Scientist: The target is a BolA family transcriptional regulator from Pseudomonadota: MIAAEIEARLRAELAPLALAIRDDSAQHAGHAGAREGGHFHVAVVSDRFTGLQRLARHRLVYHCLSDLMQRGIHALTIDARTPGESASGQA

The starting binder is this nanobody: EVQLVESGGGLVQPGGSLRLSCAASGFTFSSYLMSWVRQAPGKGLEWIGRIWSDGDTEYNPSLESLVTISRDNSKNTLYLQMNSLRAEDTATYYCARISFIESGDRATIKRPVWGQGTTVTVSS

Co-folded model of the target and the binder:
């Protein structure tokens, strides 16, 4: 399954402290629309993002997954945070 | 209509060099991530590298010493310079536009738009 491959890649490359993958494909399937592949949302918390601006974090996550985009991913949404950002957001 | 047209392919001898071009139209070229991919006969797709809108590049480590990706945003053109070509570099070469969309704190990436390809044959 493509979601399991996404998870395996991100765990191998980013050693995340937290990782959530949501498959939104059913909510985006159109009655009149063509089949276009899956829609996934990925939330990643990793120390590897420390010192990186948002764009650089998104590029890093995309680098980990780019070959999978050809194998059934129509759209991928990325939310990439440091552990400090996750802890401070608890308030 | 978004179009990507590759050119510059052909027959080249081993050890030779070749520059491929990808002419882009129908979108704001300077704003997009662009990529080169190749497919040798009977093989799967092999990623060569990508160039971001700001000019930053990333390469397949196995090809990094042999290729250079550049872009000329004033001409809406993506380039692939290949050096020291070998028979195993025989392939169809494709450019791709990657939809990488920033919205607030998130990025959304959508399926690439592909060109039709240009064929490179490395042979004596």
């Amino acid at each position: 399954m493509i979601a399991a491959e996404i998870e395996a890649r991100l765990r191998a490359e980013l050693a995340p402290l937290a990782l959530a993958i949501r498959d939104d494909s059913a909510q985006h399937a159109g009655h009149a629309g063509a089949r276009e592949g899956g829609h996934f949302h990925v939330a990643v918390v990793s120390d590897r993002f420390t010192g990186l601006q948002r764009l650089a974090r998104h590029r890093l996550v995309y680098h980990c997954l780019s070959d999978l985009m050809q194998r059934g991913i129509h759209a991928l949404t990325i939310d990439a945070r440091t552990p400090g950002e996750s802890a401070s957001g608890q308030a | 209509e978004v179009q990507l047209v590759e050119s510059g392919g052909g027959l080249v001898q081993p050890g030779g060099s070749l520059r491929l071009s990808c002419a882009a139209s129908g979108f704001t070229f300077s704003s997009y991530l662009m990529s080169w991919v190749r497919q040798a006969p009977g093989k799967g797709l092999e990623w060569i590298g990508r160039i971001w809108s700001d000019g930053d590049t990333e390469y397949n480590p196995s090809l990094e010493s042999l290729v250079t990706i550049s872009r000329d945003n004033s001409k809406n053109t993506l380039y692939l310079q290949m050096n020291s070509l070998r028979a195993e570099d025989t392939a169809t070469y494709y450019c791709a536009r990657i939809s990488f969309i920033e919205s607030g704190d998130r990025a959304t990436i959508k399926r690439p738009v592909w060109g039709q390809g240009t064929t490179v044959t490395v042979s004596s």

How does it sit?

Colleague: Every structure and binding outcome here is computed, not measured. Numbering is sequential along each chain, not an antibody scheme. The binder's CDR2 faces target helix residues Arg59, Tyr62, His63 and Ser66. Its CDR3 covers target Arg54, Leu55, His58 and Tyr62, and pairs backbone to backbone with the target strand at Leu76 and Ile78. Each variant is compared with the template, the best design so far.

Scientist: Binder Trp52, in CDR2, lies against target Arg59 and Tyr62. Is p.Trp52Gln predicted to bind better?

Colleague: No, predicted worse, with no reliable placement on the target. Glutamine probably cannot replace the broad ring that meets those two side chains.

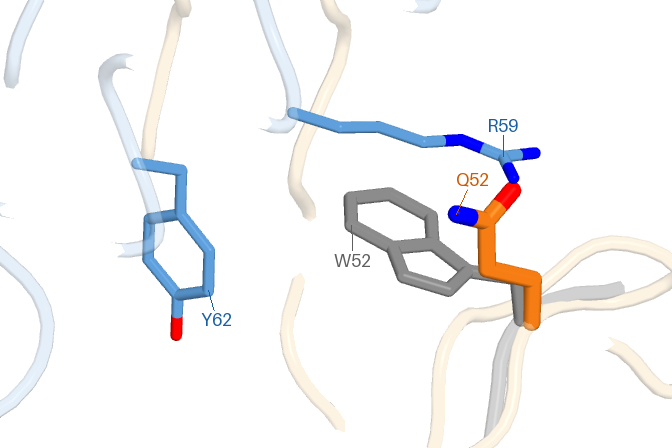
Binder p.Trp52Gln overlaid on the template's pose, with the old side chain gray, the new one orange, and target Arg59 and Tyr62 blue. In every panel, a dashed line is a polar contact in that particular model; the discussion ignores those that don't recur across predictions.

Scientist: Binder Leu33, in CDR1, touches target Tyr62, while Ala107, in CDR3, touches target His58 and pairs with Ile78. What does p.Leu33Met + p.Ala107Val do to binding?

Colleague: Predicted binding strength decreases, and the pose is uncertain. Branched valine may crowd the strand pairing, but either mutation could be responsible.

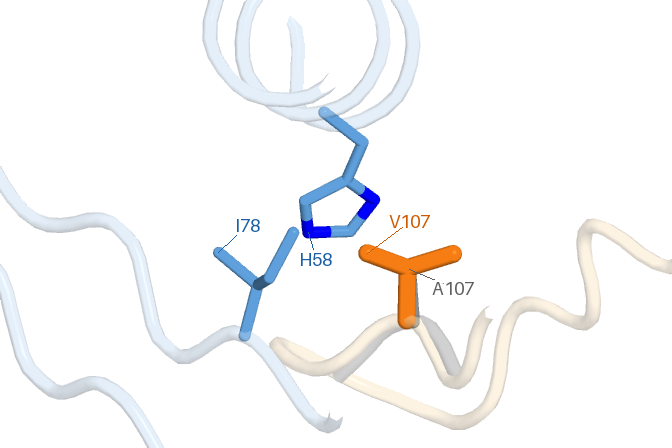
Binder p.Ala107Val beside target His58 and Ile78.

Scientist: Binder Glu102, in CDR3, touches target Leu55 and hydrogen-bonds to His58. True or false: p.Glu102Leu weakens binding.

Colleague: False; predicted binding barely shifts, and the template stays. Leucine rests against both residues. Binder Phe100 gains contact with target Leu55, while binder Thr108 loses its hydrogen bond to target Thr77. Added nonpolar contact may offset the lost bonds.

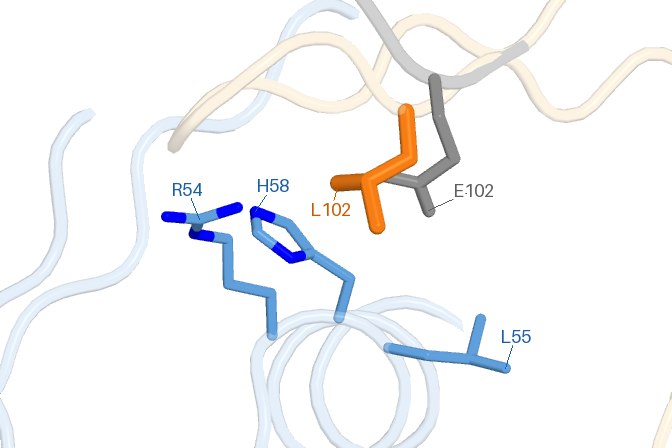
Binder p.Glu102Leu with target Arg54, Leu55 and His58.

Scientist: Again replacing the binder leucine on target Tyr62 and the glutamate on target Leu55 and His58, is p.Leu33Tyr + p.Glu102Met predicted to be better?

Colleague: No, predicted worse, without a dependable pose. Since binder position 102 tolerates leucine, the bulky tyrosine is the likelier cause, though it is not isolated.

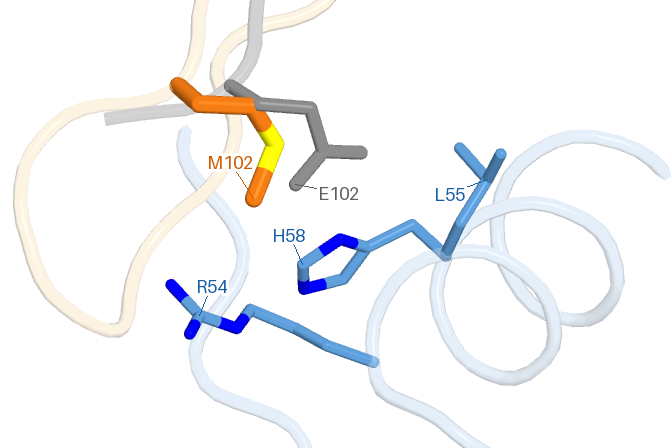
Binder p.Glu102Met with target Arg54, Leu55 and His58.

Scientist: Binder Asp54, in CDR2, forms a salt bridge with target Arg59. What is the impact of p.Asp54Glu?

Colleague: Predicted binding strength increases, and this becomes the template. Glutamate makes the same salt bridge; its extra methylene may let the charges meet more comfortably.

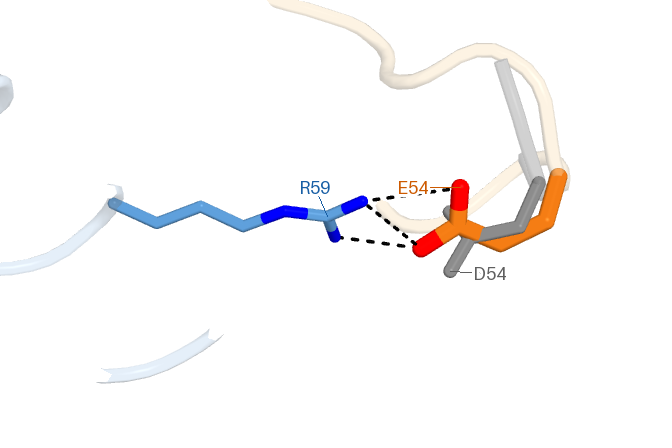
Binder p.Asp54Glu beside target Arg59.

Scientist: Binder Ala107 sits against target His58 and shares a backbone hydrogen bond with Ile78. True or false: p.Ala107His weakens binding.

Colleague: True, it is predicted to become far weaker, and no trustworthy pose emerges. With the backbones so close, there is probably little room for a ring, which also fits the variant containing valine here.

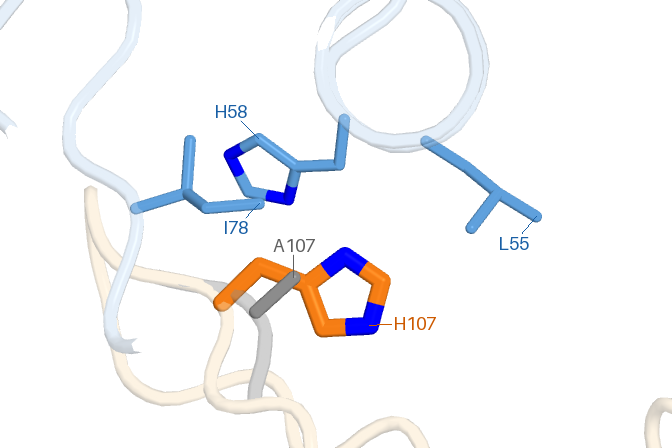
Binder p.Ala107His with target Leu55, His58 and Ile78.

Scientist: In this template, binder Trp52 touches target Arg59, and Phe100, in CDR3, touches target His58, Arg59 and Tyr62. Is p.Trp52Pro + p.Phe100Gln expected to bind better?

Colleague: No, predicted far worse, with its position unresolved. Two aromatic surfaces leave the target helix together, and proline may distort CDR2, so their shares of the loss are unclear.

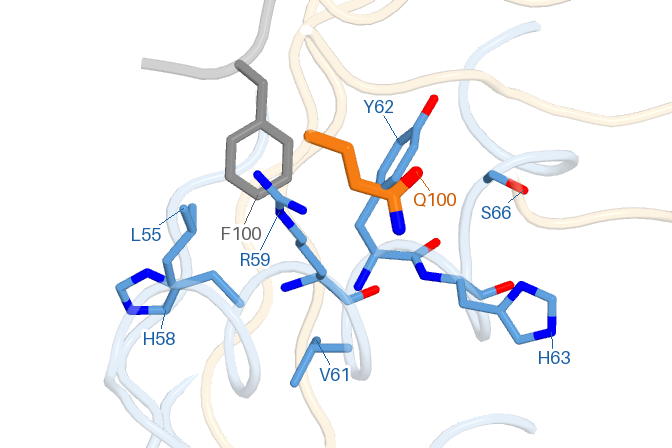
Binder p.Phe100Gln overlaid on the template's pose, near target Leu55, His58, Arg59 and Tyr62.

Scientist: In CDR3, binder Ile98 grazes target Tyr62, while binder Ile109 nestles against target Tyr62, Met69 and Ile78 and pairs with Leu76. How does p.Ile98Trp + p.Ile109Leu affect binding?

Colleague: Predicted strength falls sharply, and the new contacts are uncertain. Tryptophan may be too large, or leucine may fit the hydrophobic patch and strand less well than beta-branched isoleucine.

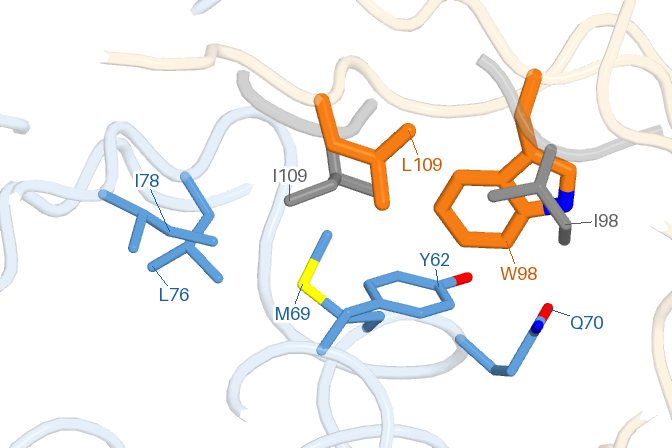
Binder p.Ile98Trp + p.Ile109Leu with target Tyr62, Met69, Gln70, Leu76 and Ile78.

Scientist: Binder Arg50, in CDR2, leans on target Tyr62 and hydrogen-bonds to His63 and Ser66; binder Glu54 pairs with target Arg59. True or false: p.Arg50Leu + p.Glu54Trp weakens binding.

Colleague: True, predicted binding is far weaker, with no convincing pose. Leucine cannot make those hydrogen bonds, nor tryptophan the salt bridge, and either loss could matter.

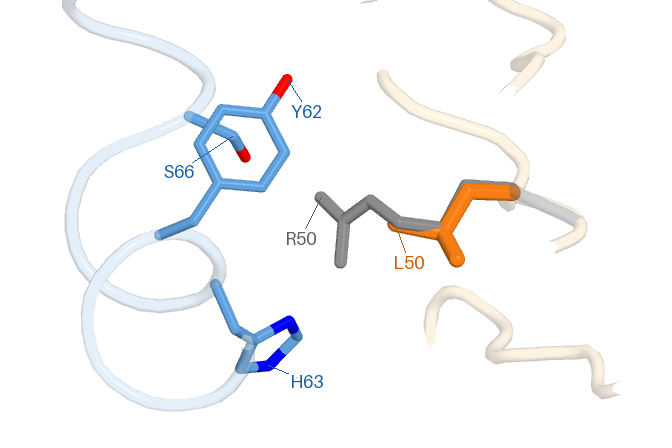
Binder p.Arg50Leu overlaid on the template's pose, with target Tyr62, His63 and Ser66.

Scientist: Binder Arg50 has those same contacts, and Arg111, in CDR3, holds target His74 through backbone and side-chain hydrogen bonding. Is p.Arg50Lys + p.Arg111Tyr predicted to be the better binder?

Colleague: Yes, predicted better, and both mutations enter the template. Lys50 keeps target Tyr62 and Ser66 but loses His63, and Tyr111 keeps the backbone bond to target His74. In the binder framework, Val37 gains target Gln70 as Trp114 loses it, and Trp47 gains target Ser66 and Asp67. The binder may be settling more favorably, but this variant cannot credit either mutation alone.

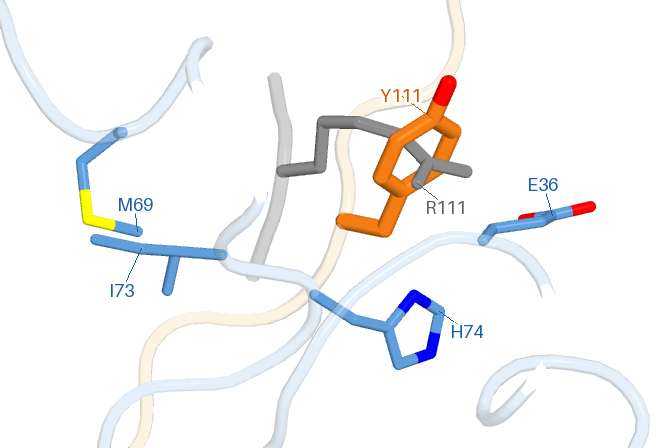
Binder p.Arg111Tyr with target Glu36, Met69, Ile73 and His74.

Scientist: Binder Leu33 and Lys50 both touch target Tyr62, and the lysine hydrogen-bonds to target Ser66. What is the effect of p.Leu33Met + p.Lys50Arg?

Colleague: Predicted binding strength decreases greatly. Both new residues keep those contacts, but binder Trp47 loses target Asp67, and binder Glu58 loses a hydrogen bond to target His63. Neighbors may be disturbed, though these changes hardly explain so large a drop.

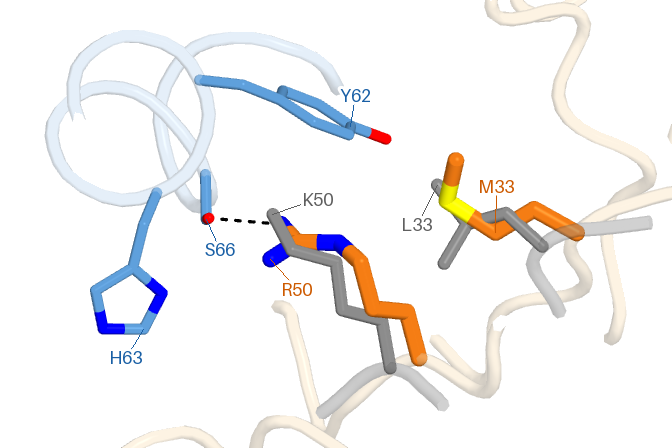
Binder p.Leu33Met + p.Lys50Arg with target Tyr62, His63 and Ser66.

Scientist: Binder Glu102 meets target Leu55 and His58, and the backbone of Gly104, also in CDR3, hydrogen-bonds to target Arg54. True or false: p.Glu102Arg + p.Gly104Gln weakens binding.

Colleague: True, it is modelled as far weaker and cannot be placed reliably. Arginine may be repelled by target Arg54 and Arg59, or the loop may need glycine's flexibility.

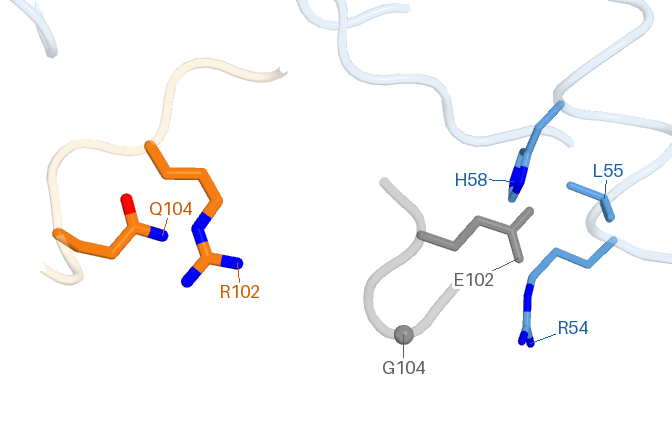
Binder p.Glu102Arg + p.Gly104Gln overlaid on the template's pose, with target Arg54, Leu55 and His58.

Scientist: Binder Leu33 still rests on target Tyr62. Is p.Leu33His predicted to bind better?

Colleague: Yes, predicted better, so His33 joins the template. It gives up that contact and only brushes target Arg59. Its contacts do not explain the gain.

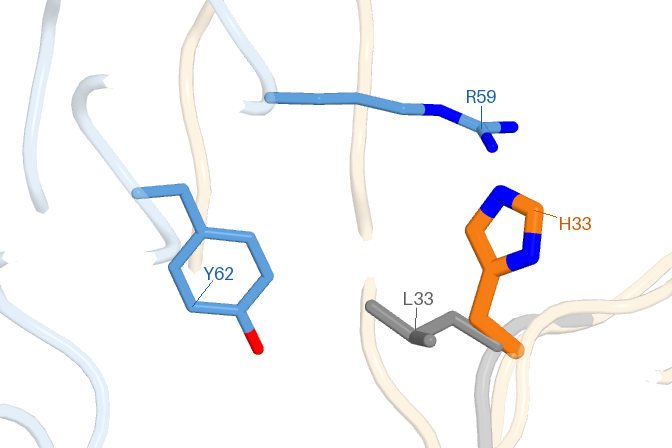
Binder p.Leu33His with target Arg59 and Tyr62.

Scientist: Binder Lys50 touches target Tyr62 and hydrogen-bonds to Ser66. What does p.Lys50Arg do alone?

Colleague: Predicted binding strength decreases. Arginine keeps both contacts and adds a hydrogen bond to target Tyr62. Binder Trp47 gains target His63, and binder Asp105 a salt bridge with target Arg81. However, binder Glu58 again loses its hydrogen bond to target His63, so lysine may suit that neighboring interaction better.

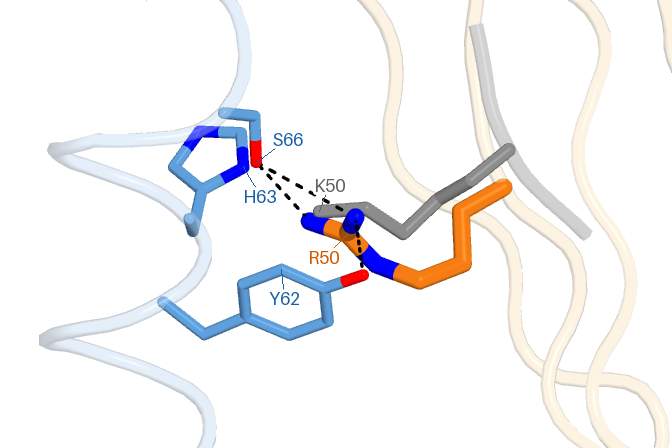
Binder p.Lys50Arg with target Tyr62, His63 and Ser66.

Scientist: Binder Tyr111 now lies against target Tyr62 and Met69 and hydrogen-bonds to Tyr62 and Gln70. True or false: p.Tyr111Arg weakens binding.

Colleague: True, expected binding is far weaker, with no settled pose. Tyrosine matters by itself in this template, probably because its ring covers nonpolar surface while its hydroxyl reaches polar partners.

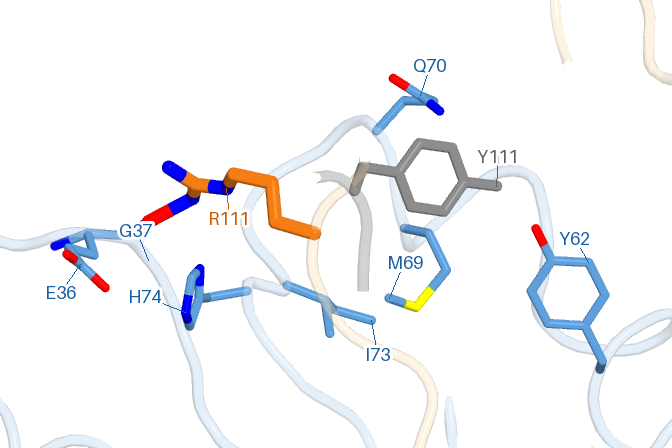
Binder p.Tyr111Arg near target Tyr62, Met69, Gln70 and His74.

Scientist: Binder Glu54 retains its salt bridge with target Arg59. Is p.Glu54Asp predicted to be better?

Colleague: No, predicted far worse, and its placement is doubtful. The charge is unchanged, so this supports the inference that reach matters here.

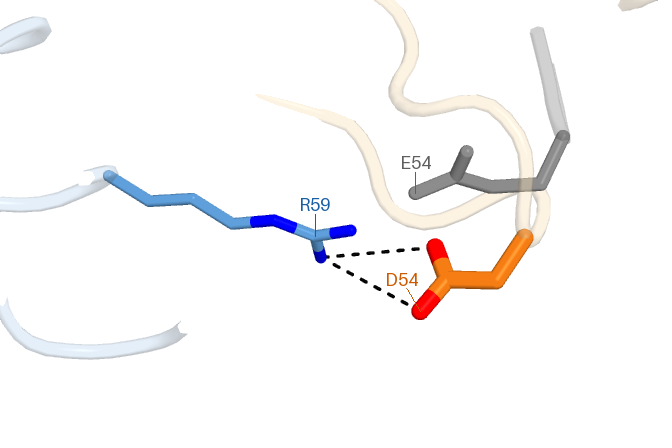
Binder p.Glu54Asp beside target Arg59.

Scientist: Binder Phe100 contacts target Leu55, His58, Arg59 and Tyr62. What is the impact of p.Phe100Thr?

Colleague: Predicted strength drops steeply, leaving no credible pose. Threonine is probably too small to span that helix face. The earlier pair containing glutamine here also fits a need for the ring.

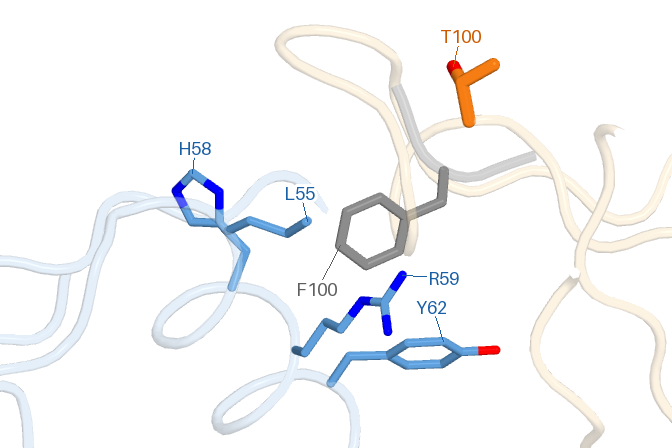
Binder p.Phe100Thr overlaid on the template's pose, with target Leu55, His58, Arg59 and Tyr62.

Scientist: Binder Arg106, in CDR3, lies along target Thr77 and Asp79, forming a salt bridge with the latter. True or false: p.Arg106Asp weakens binding.

Colleague: True, it is predicted to be far weaker, with its contacts undetermined. A short, negative side chain probably loses the contact along the strand and repels target Asp79.

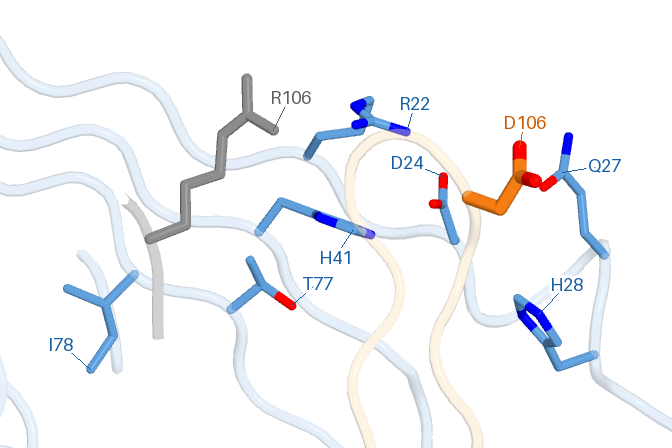
Binder p.Arg106Asp overlaid on the template's pose, near target His41, Thr77 and Ile78.

Scientist: Which design is best overall?

Colleague: The one carrying p.Leu33His + p.Arg50Lys + p.Asp54Glu + p.Arg111Tyr. It is predicted to bind far better than the start, with moderate confidence in its interface. Its sequence is: EVQLVESGGGLVQPGGSLRLSCAASGFTFSSYHMSWVRQAPGKGLEWIGKIWSEGDTEYNPSLESLVTISRDNSKNTLYLQMNSLRAEDTATYYCARISFIESGDRATIKYPVWGQGTTVTVSS

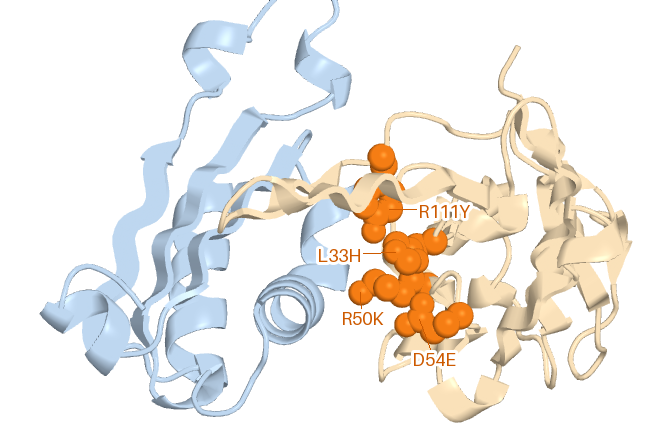
The whole final complex, with the target pale blue, the binder pale orange, and side chains that differ from the start as orange spheres.

Scientist: What does this target want from a binder?

Colleague: The predictions favor aromatic side chains at binder positions 52, 100 and 111, gathered around target Tyr62. They favor complementary charges with enough reach: binder Glu54 for target Arg59, and binder Arg106 for target Asp79. Along the target strand, they favor keeping binder Ala107 small, with Ile109 covering the adjacent hydrophobic patch. Elsewhere on the binder, lysine is preferred to arginine at 50, histidine is preferred to leucine at 33 for unclear reasons, and 102 accepts glutamate or leucine.

They disfavor removing those rings, adding bulk at 107, shortening the acid at 54 and reversing the charge at 106. And as arginine at 50 shows, extra contacts do not guarantee stronger predicted binding.